The target was the Beta/gamma crystallin 'Greek key' domain-containing protein from Solitalea koreensis.

Target sequence: MIDNHLPGKYITVYDKCNYSGKQFNLKPGVYGQSQFNSTMYKKVSSIKIPPGFIVKVFTGDDFNGTTAIYTKSVACLDSVFNNNIGSVIIEQVGSRPVGSH

Starting nanobody, numbered sequentially along the chain: QVQLQESGGGLVQPGGSLRLSCTASESILGIYYIGWYRQISGKERELVARILIGDGRIDYSDSVKGRFTITRDNTKNTVYLQMNSLKRGDTAVYYCNAMRILRIDTYNIWGQGTQVTVSS

The two are predicted to dock like this:
């Protein structure tokens, strides 16, 4: 869906650079292999990140492998992460509960 | 910091059973997953079984499905691996492992390992 009038409640991942191709919206949360959309698993090439979001990506499943943190939209992921993201953590600043027990 | 303490390894004949225990120093409800990996001599560590705490999903490697069962006891902060129908190929060091996620930070926590030897 191209219409992004919604408040900044999610980030959007795309399977082509420059925010094009197939897209999927992700709310704040932890996305291991079982939570990550199978269509976008290891297929992400660009990420639209509204202000207030922190996105940590991993090349491996379930938060293993090489990692990077993005706080601004990424028009084209570099060669390490392009078509190679296996898991993701998404945080929205100022709205989350305490992280552990 | 979460710390993991394993017990229950040992020597067993093929076809036998062992039960591994892993006790966490804090409640496992704050942990994303907890379970077991093993390292067969000369090979890389491989997943055996784990529980995803949030949704309760259990992952088993294909090599142990139907023979091993992972369970947890929240009142004792303990996770168990019941290993039945053991084969010589199950000989390995078994490590308790947990992934803790605090905000955006990840903490991959390992126990010291316990030896399981399946031999006649």
């Amino acid at each position: 869906m191209i219409d992004n009038h919604l408040p900044g409640k999610y980030i959007t991942v795309y399977d082509k650079c420059n925010y094009s191709g197939k897209q999927f919206n992700l709310k704040p949360g932890v996305y291991g292999q079982s939570q990550f959309n199978s269509t976008m698993y290891k297929k992400v090439s660009s990420i639209k990140i509204p202000p207030g979001f922190i996105v940590k990506v991993f090349t491996g499943d379930d938060f293993n492998g090489t990692t990077a943190i993005y706080t601004k939209s990424v028009a084209c992921l570099d060669s390490v992460f392009n078509n190679n993201i296996g898991s993701v953590i998404i945080e929205q600043v100022g709205s989350r509960p305490v992280g552990s027990h | 910091q979460v710390q993991l303490q394993e017990s229950g390894g040992g020597l067993v004949q093929p076809g036998g059973s062992l039960r591994l225990s892993c006790t966490a120093s804090e409640s496992i409800l704050g942990i994303y997953y907890i379970g077991w990996y093993r390292q067969i001599s000369g090979k890389e560590r491989e997943l055996v079984a784990r529980i995803l705490i949030g949704d309760g999903r259990i992952d088993y490697s294909d090599s142990v499905k139907g023979r091993f069962t992972i369970t947890r006891d929240n009142t004792k902060n303990t996770v168990y691996l019941q290993m039945n129908s053991l084969k010589r190929g199950d000989t390995a060091v078994y490590y308790c492992n947990a992934m803790r996620i605090l905000r955006i930070d990840t903490y991959n926590i390992w126990g010291q390992g316990t030896q399981v030897t399946v031999s006649s």

Every structure and every verdict on binding here came from prediction, not measurement.

The first variant combined p.Glu26Asp and p.Tyr32Gly in the binder's CDR1. Glu26 had no consistent contact with the target, whereas Tyr32 lay against target Val30 and Phe63 and hydrogen-bonded to target Gln35. The pair was predicted to bind far more weakly than the starting design, which stayed the current lead. No reliable bound arrangement emerged. Stripping an aromatic ring from a hydrophobic patch seemed the likelier cause, although the swaps were not tested separately.

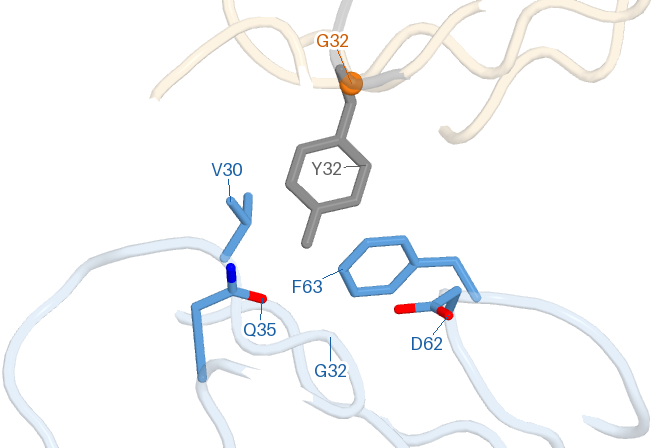
Binder p.Tyr32Gly laid onto the earlier design's pose, with the old side chain gray, the new residue orange, and target residues including Val30, Gln35 and Phe63 blue. In every panel, a dashed line is a polar contact in that particular model; the discussion ignores those that don't recur across predictions.

In CDR3, p.Ile101Lys came together with p.Ile104Tyr. Binder Ile101 had touched target Val30, Phe63 and Ile89, while binder Ile104 rested on target Ile54 and Lys56 and made a backbone hydrogen bond to the latter. Computed binding went down, and neither swap was kept. The nanobody could not be placed with confidence. A charge among nonpolar side chains or a bulky ring in an isoleucine's space could each have been responsible.

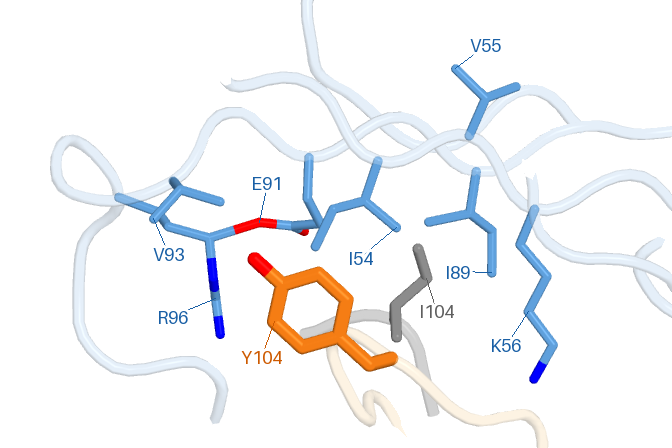
Binder p.Ile104Tyr superimposed on the earlier pose, near target Ile54, Lys56, Ile89 and Glu91.

A single swap, p.Ile104Ser, again replaced the isoleucine that sat on target Ile54 and Lys56. Predicted affinity was lower, so the starting design remained the current lead. The model gave no dependable pose. Serine retains the backbone atoms needed for the hydrogen bond, which suggested that the loss came from giving up the nonpolar side chain.

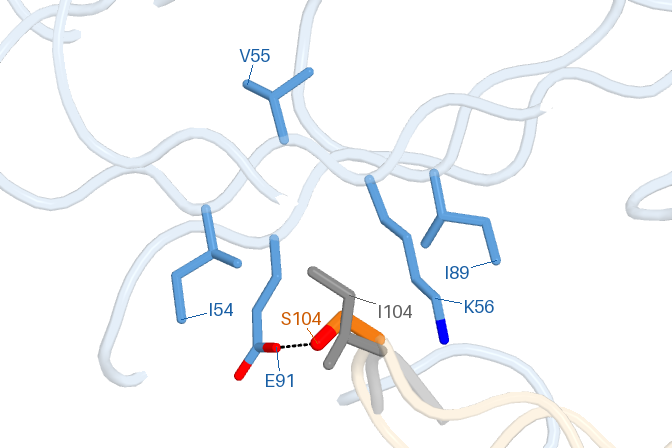
Binder p.Ile104Ser with target Ile54, Lys56, Ile89 and Glu91.

With p.Ile101Val, the binder residue touching target Val30, Phe63 and Ile89 became one carbon smaller. This variant was predicted to bind more tightly and became the current lead. Val101 kept only the Phe63 contact, but elsewhere binder Tyr33 now met target Asp62 and hydrogen-bonded to target Asn64, and binder Asp55 hydrogen-bonded to target Ser34. A smaller, still hydrophobic side chain may have let the other loops settle closer.

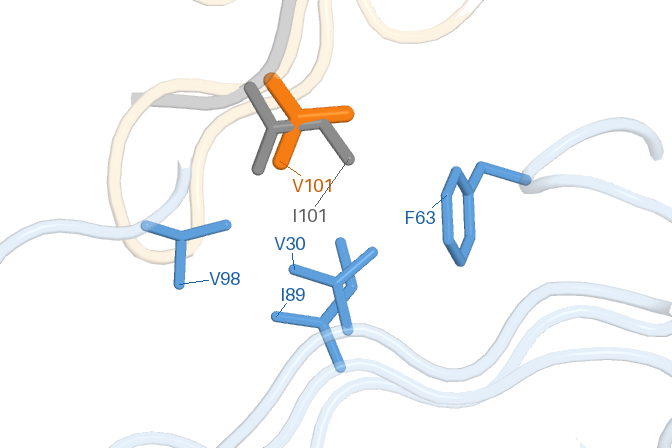
Binder p.Ile101Val beside target Val30, Phe63 and Ile89.

The swap p.Arg103Lys changed a CDR3 arginine that lay along target Glu91 and Pro97 and formed a salt bridge with the glutamate. Computed binding was essentially unchanged, and the arginine stayed. The lysine still touched Glu91, without the salt bridge or the proline contact, so those interactions probably contributed little.

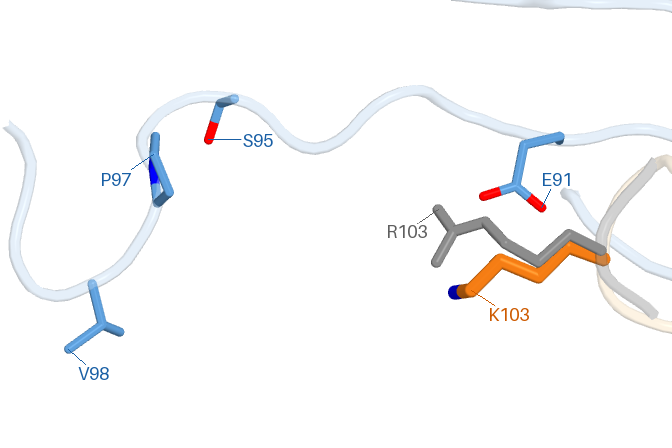
Binder p.Arg103Lys near target Glu91 and Pro97.

In CDR2, p.Leu52Gly removed a side chain that only grazed target Ser34 and Asp62. The calculation strongly disfavored it, and it was dropped. No convincing complex was found, which such marginal contacts did not explain. The leucine may have supported neighboring binder side chains, or glycine may have made the local backbone too flexible.

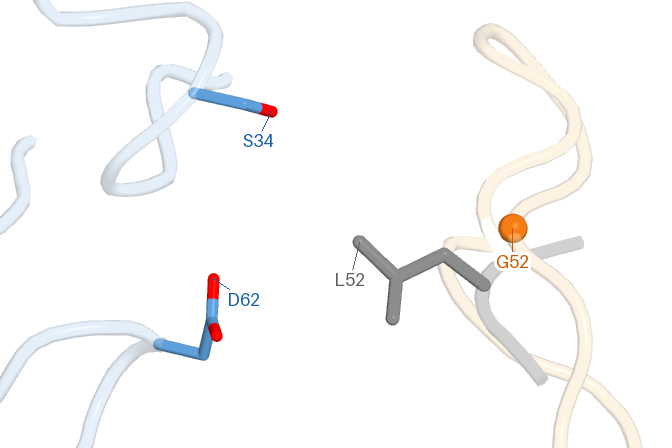
Binder p.Leu52Gly with target Ser34 and Asp62.

Next came p.Ile104Leu. In the current lead, binder Ile104 contacted target Ile54, Lys56 and Ile89 and had its backbone hydrogen bond to Lys56. Predicted affinity stayed about level, and the swap was not adopted. Leucine preserved all of this and also reached target Glu91, while binder Tyr33 lost its hydrogen bond to target Asn64 and binder Arg57 its salt bridge to target Asp62. The site appeared to accept a differently branched aliphatic group of equal size.

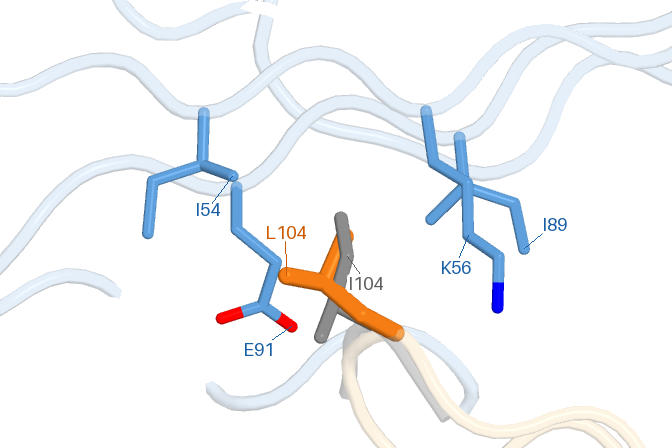
Binder p.Ile104Leu among target Ile54, Lys56, Ile89 and Glu91.

The CDR1 swap p.Tyr33Gln replaced the ring that leaned on target Asp62 and hydrogen-bonded to target Asn64. It was neither favored nor disfavored by the calculation, and the tyrosine was retained. Gln33 made no persistent contact. Binder Arg57 also lost its bonds to target Ser34 and Asp62, and binder Thr106 left target Phe58, while binder Val101 and Ile104 picked up target Val30 and Ile69, respectively. Either the new packing compensated or the lost contacts were worth little.

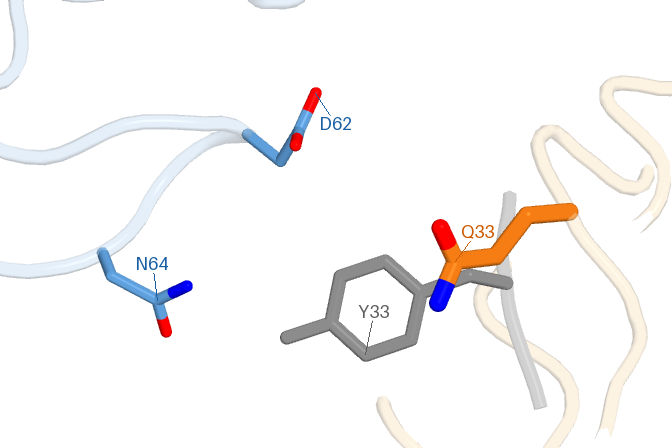
Binder p.Tyr33Gln beside target Asp62 and Asn64.

Another variant paired p.Tyr33Arg with p.Leu102Pro. The tyrosine had engaged target Asp62 and Asn64, and the CDR3 leucine had just brushed target Val98. Together the swaps were predicted to destabilize the complex greatly, and both were discarded. The binding geometry was left uncertain. Since glutamine had been tolerated at binder position 33, distortion of CDR3 by proline was a reasonable suspicion, though arginine could have fitted badly too.

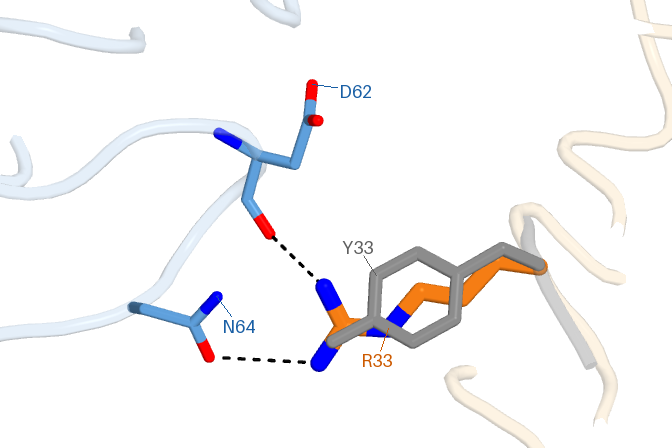
Binder p.Tyr33Arg with target Asp62 and Asn64.

The swaps p.Gly30Pro and p.Ile104Glu were then made together. Binder Gly30, in CDR1, scarcely reached target Gly99, while binder Ile104 sat against target Ile54, Lys56 and Ile89. Computed binding fell steeply, leaving the current lead in place. There was no trustworthy pose to inspect. Burying a carboxylate beside two isoleucines and near target Glu91 would probably be costly, and the proline may also have strained CDR1.

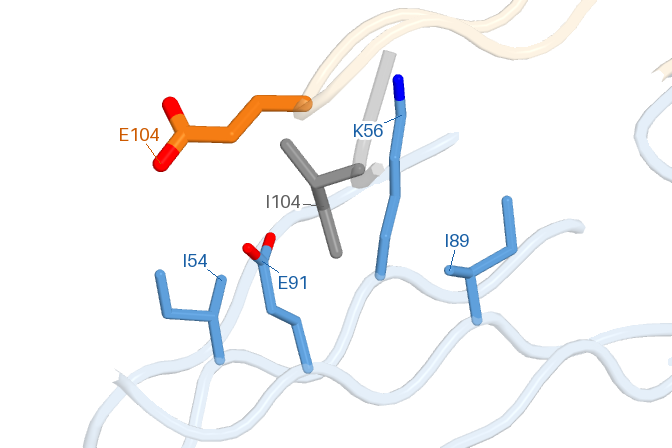
Binder p.Ile104Glu laid onto the earlier pose, among target Ile54, Lys56, Ile89 and Glu91.

With p.Leu52Tyr, an aromatic side chain replaced the CDR2 leucine that skimmed target Ser34 and Asp62. Predicted affinity was higher, and this became the current lead. Tyr52 lay against Asp62 and hydrogen-bonded to it, while binder Arg57 lost its salt bridge to that aspartate and binder Asp55 its hydrogen bond to target Ser34. Tyrosine's longer reach and hydroxyl group probably turned a near miss into a useful contact with the acidic loop residue.

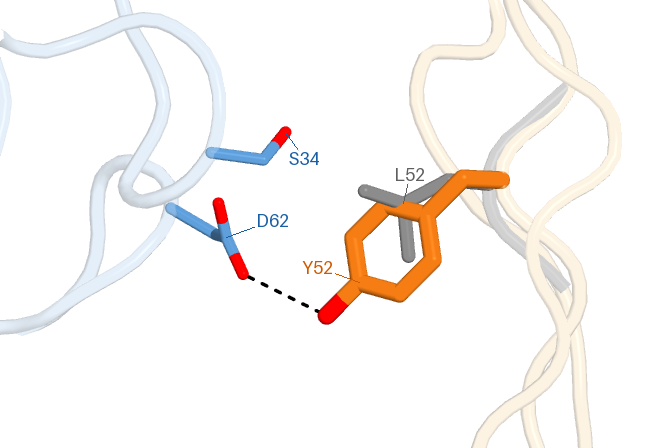
Binder p.Leu52Tyr beside target Ser34 and Asp62.

On that background, p.Arg57Met was combined with p.Ile104Val. Binder Arg57 in CDR2 now made only glancing contact with target Ser34, and binder Ile104 rested on target Ile54 and Lys56, with the backbone hydrogen bond to Lys56. The variant was predicted to bind much more weakly and was set aside. Met57 touched Ser34, and Val104 touched target Ile54, Lys56 and Ile89, but the backbone bond was absent. Its loss may have mattered, although removal of the arginine could not be excluded as the cause.

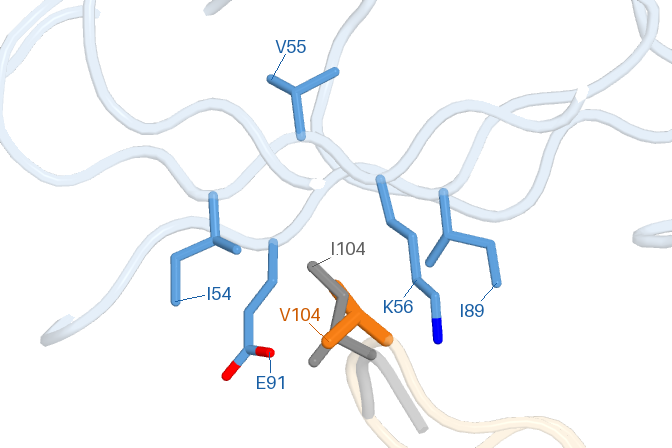
Binder p.Ile104Val with target Ile54, Lys56 and Ile89.

Two CDR3 positions changed in p.Arg103Ile with p.Thr106Leu. The arginine had been salt-bridged to target Glu91, and the threonine had nestled against target Phe58 and Phe63. Predicted affinity was far lower, so neither swap went forward. The model settled on no clear binding mode. Because lysine had given up the salt bridge harmlessly, crowding by leucine or a poor fit of isoleucine in the loop seemed plausible, as did loss of the positive charge.

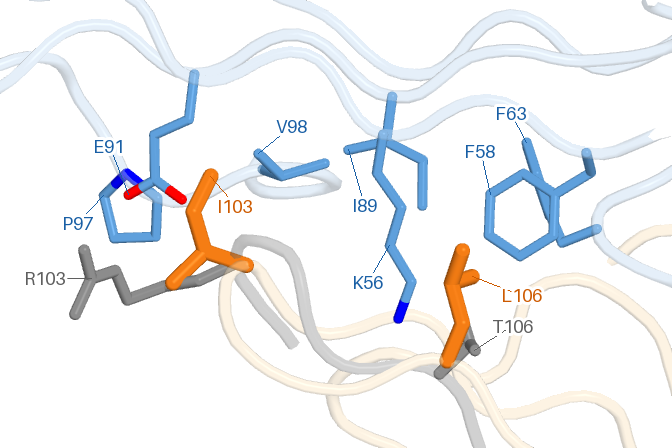
Binder p.Arg103Ile and p.Thr106Leu superimposed on the earlier pose, near target Phe58, Phe63 and Glu91.

Also in CDR3, p.Met99Lys was paired with p.Thr106Val. Both old side chains had touched target Phe63, and the threonine also met target Phe58. Computed binding went up, and both swaps entered the current lead. Lys99 hydrogen-bonded to target Asn64 and the backbone of target Asp62, while Val106 kept both phenylalanine contacts. Binder Val101 regained target Val30 and Ile89, and binder Asp55 its bond to target Ser34. Meanwhile binder Tyr33 let go of Asp62 and Asn64, and binder Ile104 stopped packing against target Lys56. Valine has threonine's shape with a methyl replacing the hydroxyl, which should suit aromatic neighbors, and lysine offers a donor to loop oxygens. Either or both could have produced the gain.

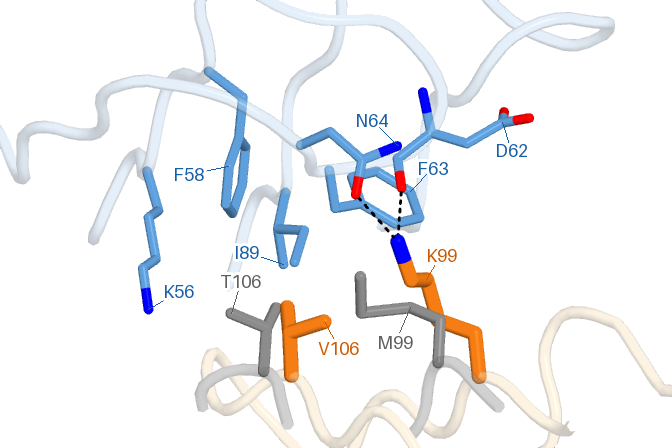
Binder p.Met99Lys and p.Thr106Val with target Phe58, Asp62, Phe63 and Asn64.

The following variant carried p.Tyr32Phe and p.Arg103Tyr. Binder Tyr32 had covered target Val30, Asp62 and Phe63 and hydrogen-bonded to target Gln35 and Asp62, while binder Arg103 lay against target Glu91. It was predicted to bind about as tightly as the current lead, which was retained. Phe32 lost the hydrogen bonds but kept the packing, extending it to target Gly32 and Gln35, and Tyr103 touched target Ile54 and Glu91. Unless the swaps offset each other, the ring at binder position 32 mattered more than its hydroxyl.

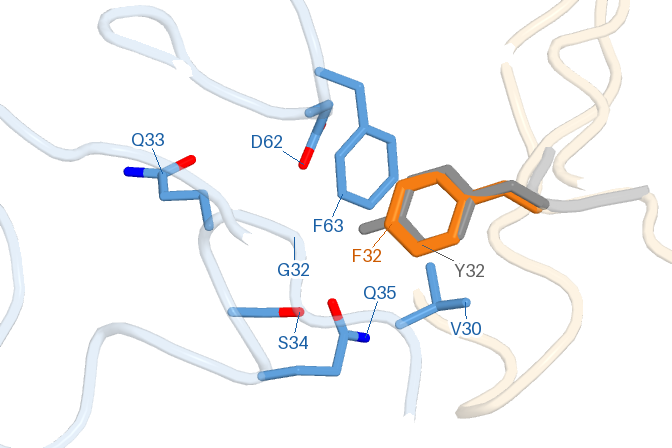
Binder p.Tyr32Phe among target Val30, Gly32, Gln35, Asp62 and Phe63.

Serine entered at two sites through p.Arg57Ser and p.Val106Ser. The arginine had hardly reached target Ser34, whereas the valine sat against target Phe58 and Phe63. This pair was heavily disfavored by the calculation and was not kept. No well-defined complex resulted. A small polar group would cover the phenylalanines poorly, although this was also the second large drop to involve replacing binder Arg57.

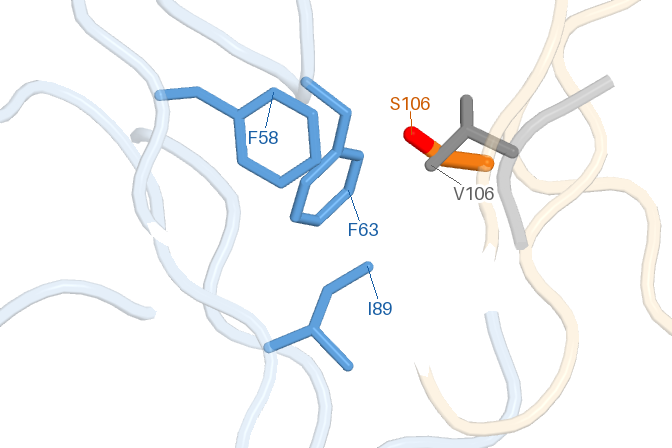
Binder p.Val106Ser beside target Phe58, Phe63 and Ile89.

On its own, p.Ile104Gln replaced a side chain then touching target Ile54, Ile89 and Glu91. Computed binding went down, and the isoleucine stayed. Gln104 kept the backbone hydrogen bond to target Lys56, lay against Ile54 and Lys56, and added hydrogen bonds to Glu91 and the Ile54 backbone. Binder Asp55 also gained one to target Gln35. The extra bonds apparently did not repay the cost of taking an amide out of water and giving up hydrophobic packing.

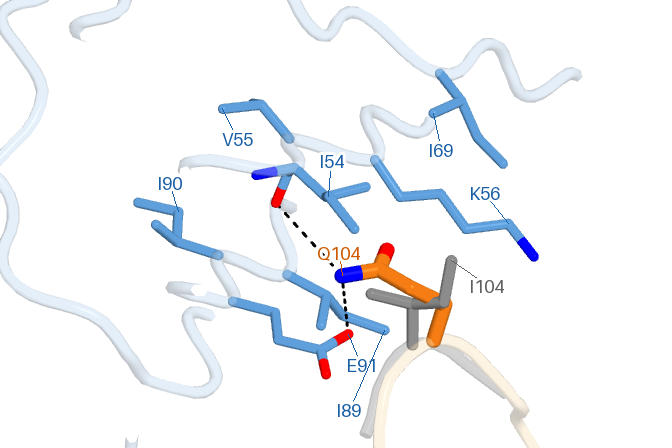
Binder p.Ile104Gln with target Ile54, Lys56, Ile89 and Glu91.

The swap p.Asp55Asn in CDR2 came with p.Leu102Ile in CDR3. The aspartate had hydrogen-bonded to target Ser34, and the leucine had lightly brushed target His101. The pair was predicted to stabilize the complex and became the current lead. Asn55 only grazed target Gln35, Ile102 had no lasting contact, and binder Tyr33 returned to target Asp62. These contacts did not readily explain the gain, which may have come from removing a negative charge or altering a loop's preferred shape.

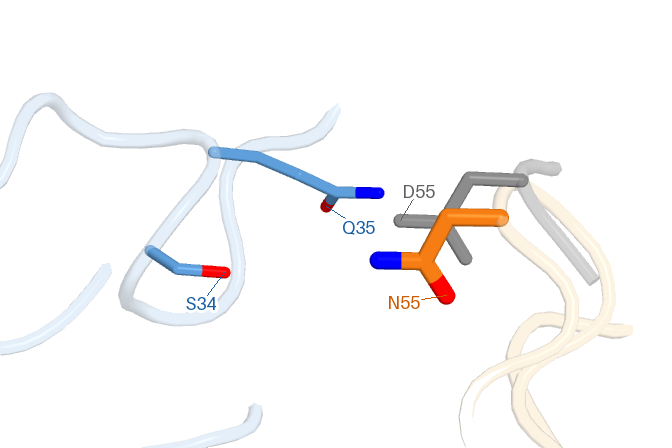
Binder p.Asp55Asn near target Ser34 and Gln35.

Then p.Gly30Thr was combined with p.Ile104Leu. Binder Gly30 had no regular partner, while binder Ile104 touched target Ile54 and Ile89 and made its backbone bond to target Lys56. Predicted affinity was about the same, and neither swap was carried forward. Thr30 likewise found no steady partner, and Leu104 kept the existing interactions while adding packing against target Lys56 and Glu91. Once again, leucine seemed an equivalent occupant of this site.

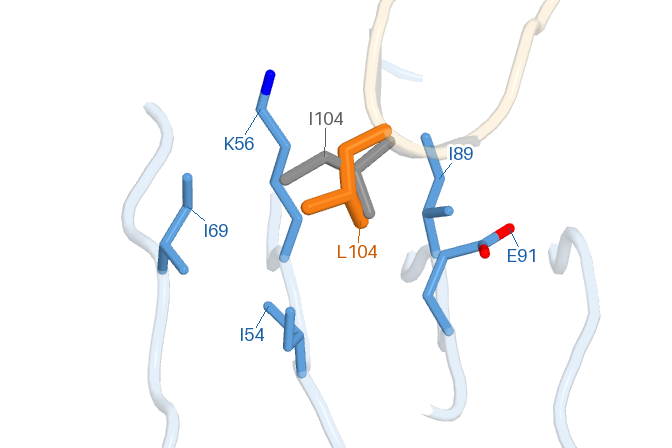
Binder p.Ile104Leu among target Ile54, Lys56, Ile69, Ile89 and Glu91.

The best design overall carried p.Leu52Tyr, p.Asp55Asn, p.Met99Lys, p.Ile101Val, p.Leu102Ile and p.Thr106Val. It was predicted to bind far more tightly than the starting nanobody, with a confidently modelled interface.

Its sequence was: QVQLQESGGGLVQPGGSLRLSCTASESILGIYYIGWYRQISGKERELVARIYIGNGRIDYSDSVKGRFTITRDNTKNTVYLQMNSLKRGDTAVYYCNAKRVIRIDVYNIWGQGTQVTVSS

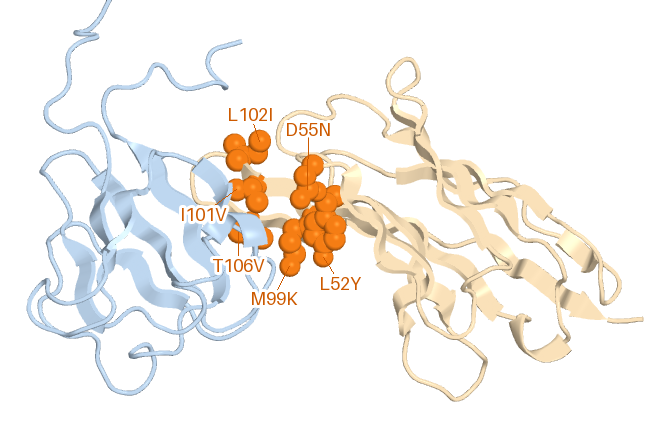
The whole final complex, with the target pale blue, the binder pale orange and the side chains that differ from the start shown as orange spheres.

For this target, the predictions favored closely fitted nonpolar side chains over its Val30, Ile54, Phe58, Phe63 and Ile89. On the binder, that meant an aromatic ring at 32, valine at 101 and 106, and isoleucine or leucine at 104 with its backbone bonded to target Lys56. Beside this patch, they favored hydrogen-bond donors facing target Asp62 and Asn64, supplied by binder Tyr52 and Lys99. Only Val101 and Tyr52 were shown individually to raise computed binding, as the other retained swaps came in pairs. Binder position 33 tolerated glutamine, and 103 tolerated lysine or, alongside Phe32, tyrosine.

The calculation disfavored glycine at binder position 52 and polar side chains at 104, even one that added hydrogen bonds. Less certainly, because the evidence came from paired swaps, it also argued against glycine at 32, lysine at 101, valine or tyrosine at 104, leucine or serine at 106, proline at 30 or 102, and replacing binder Arg57.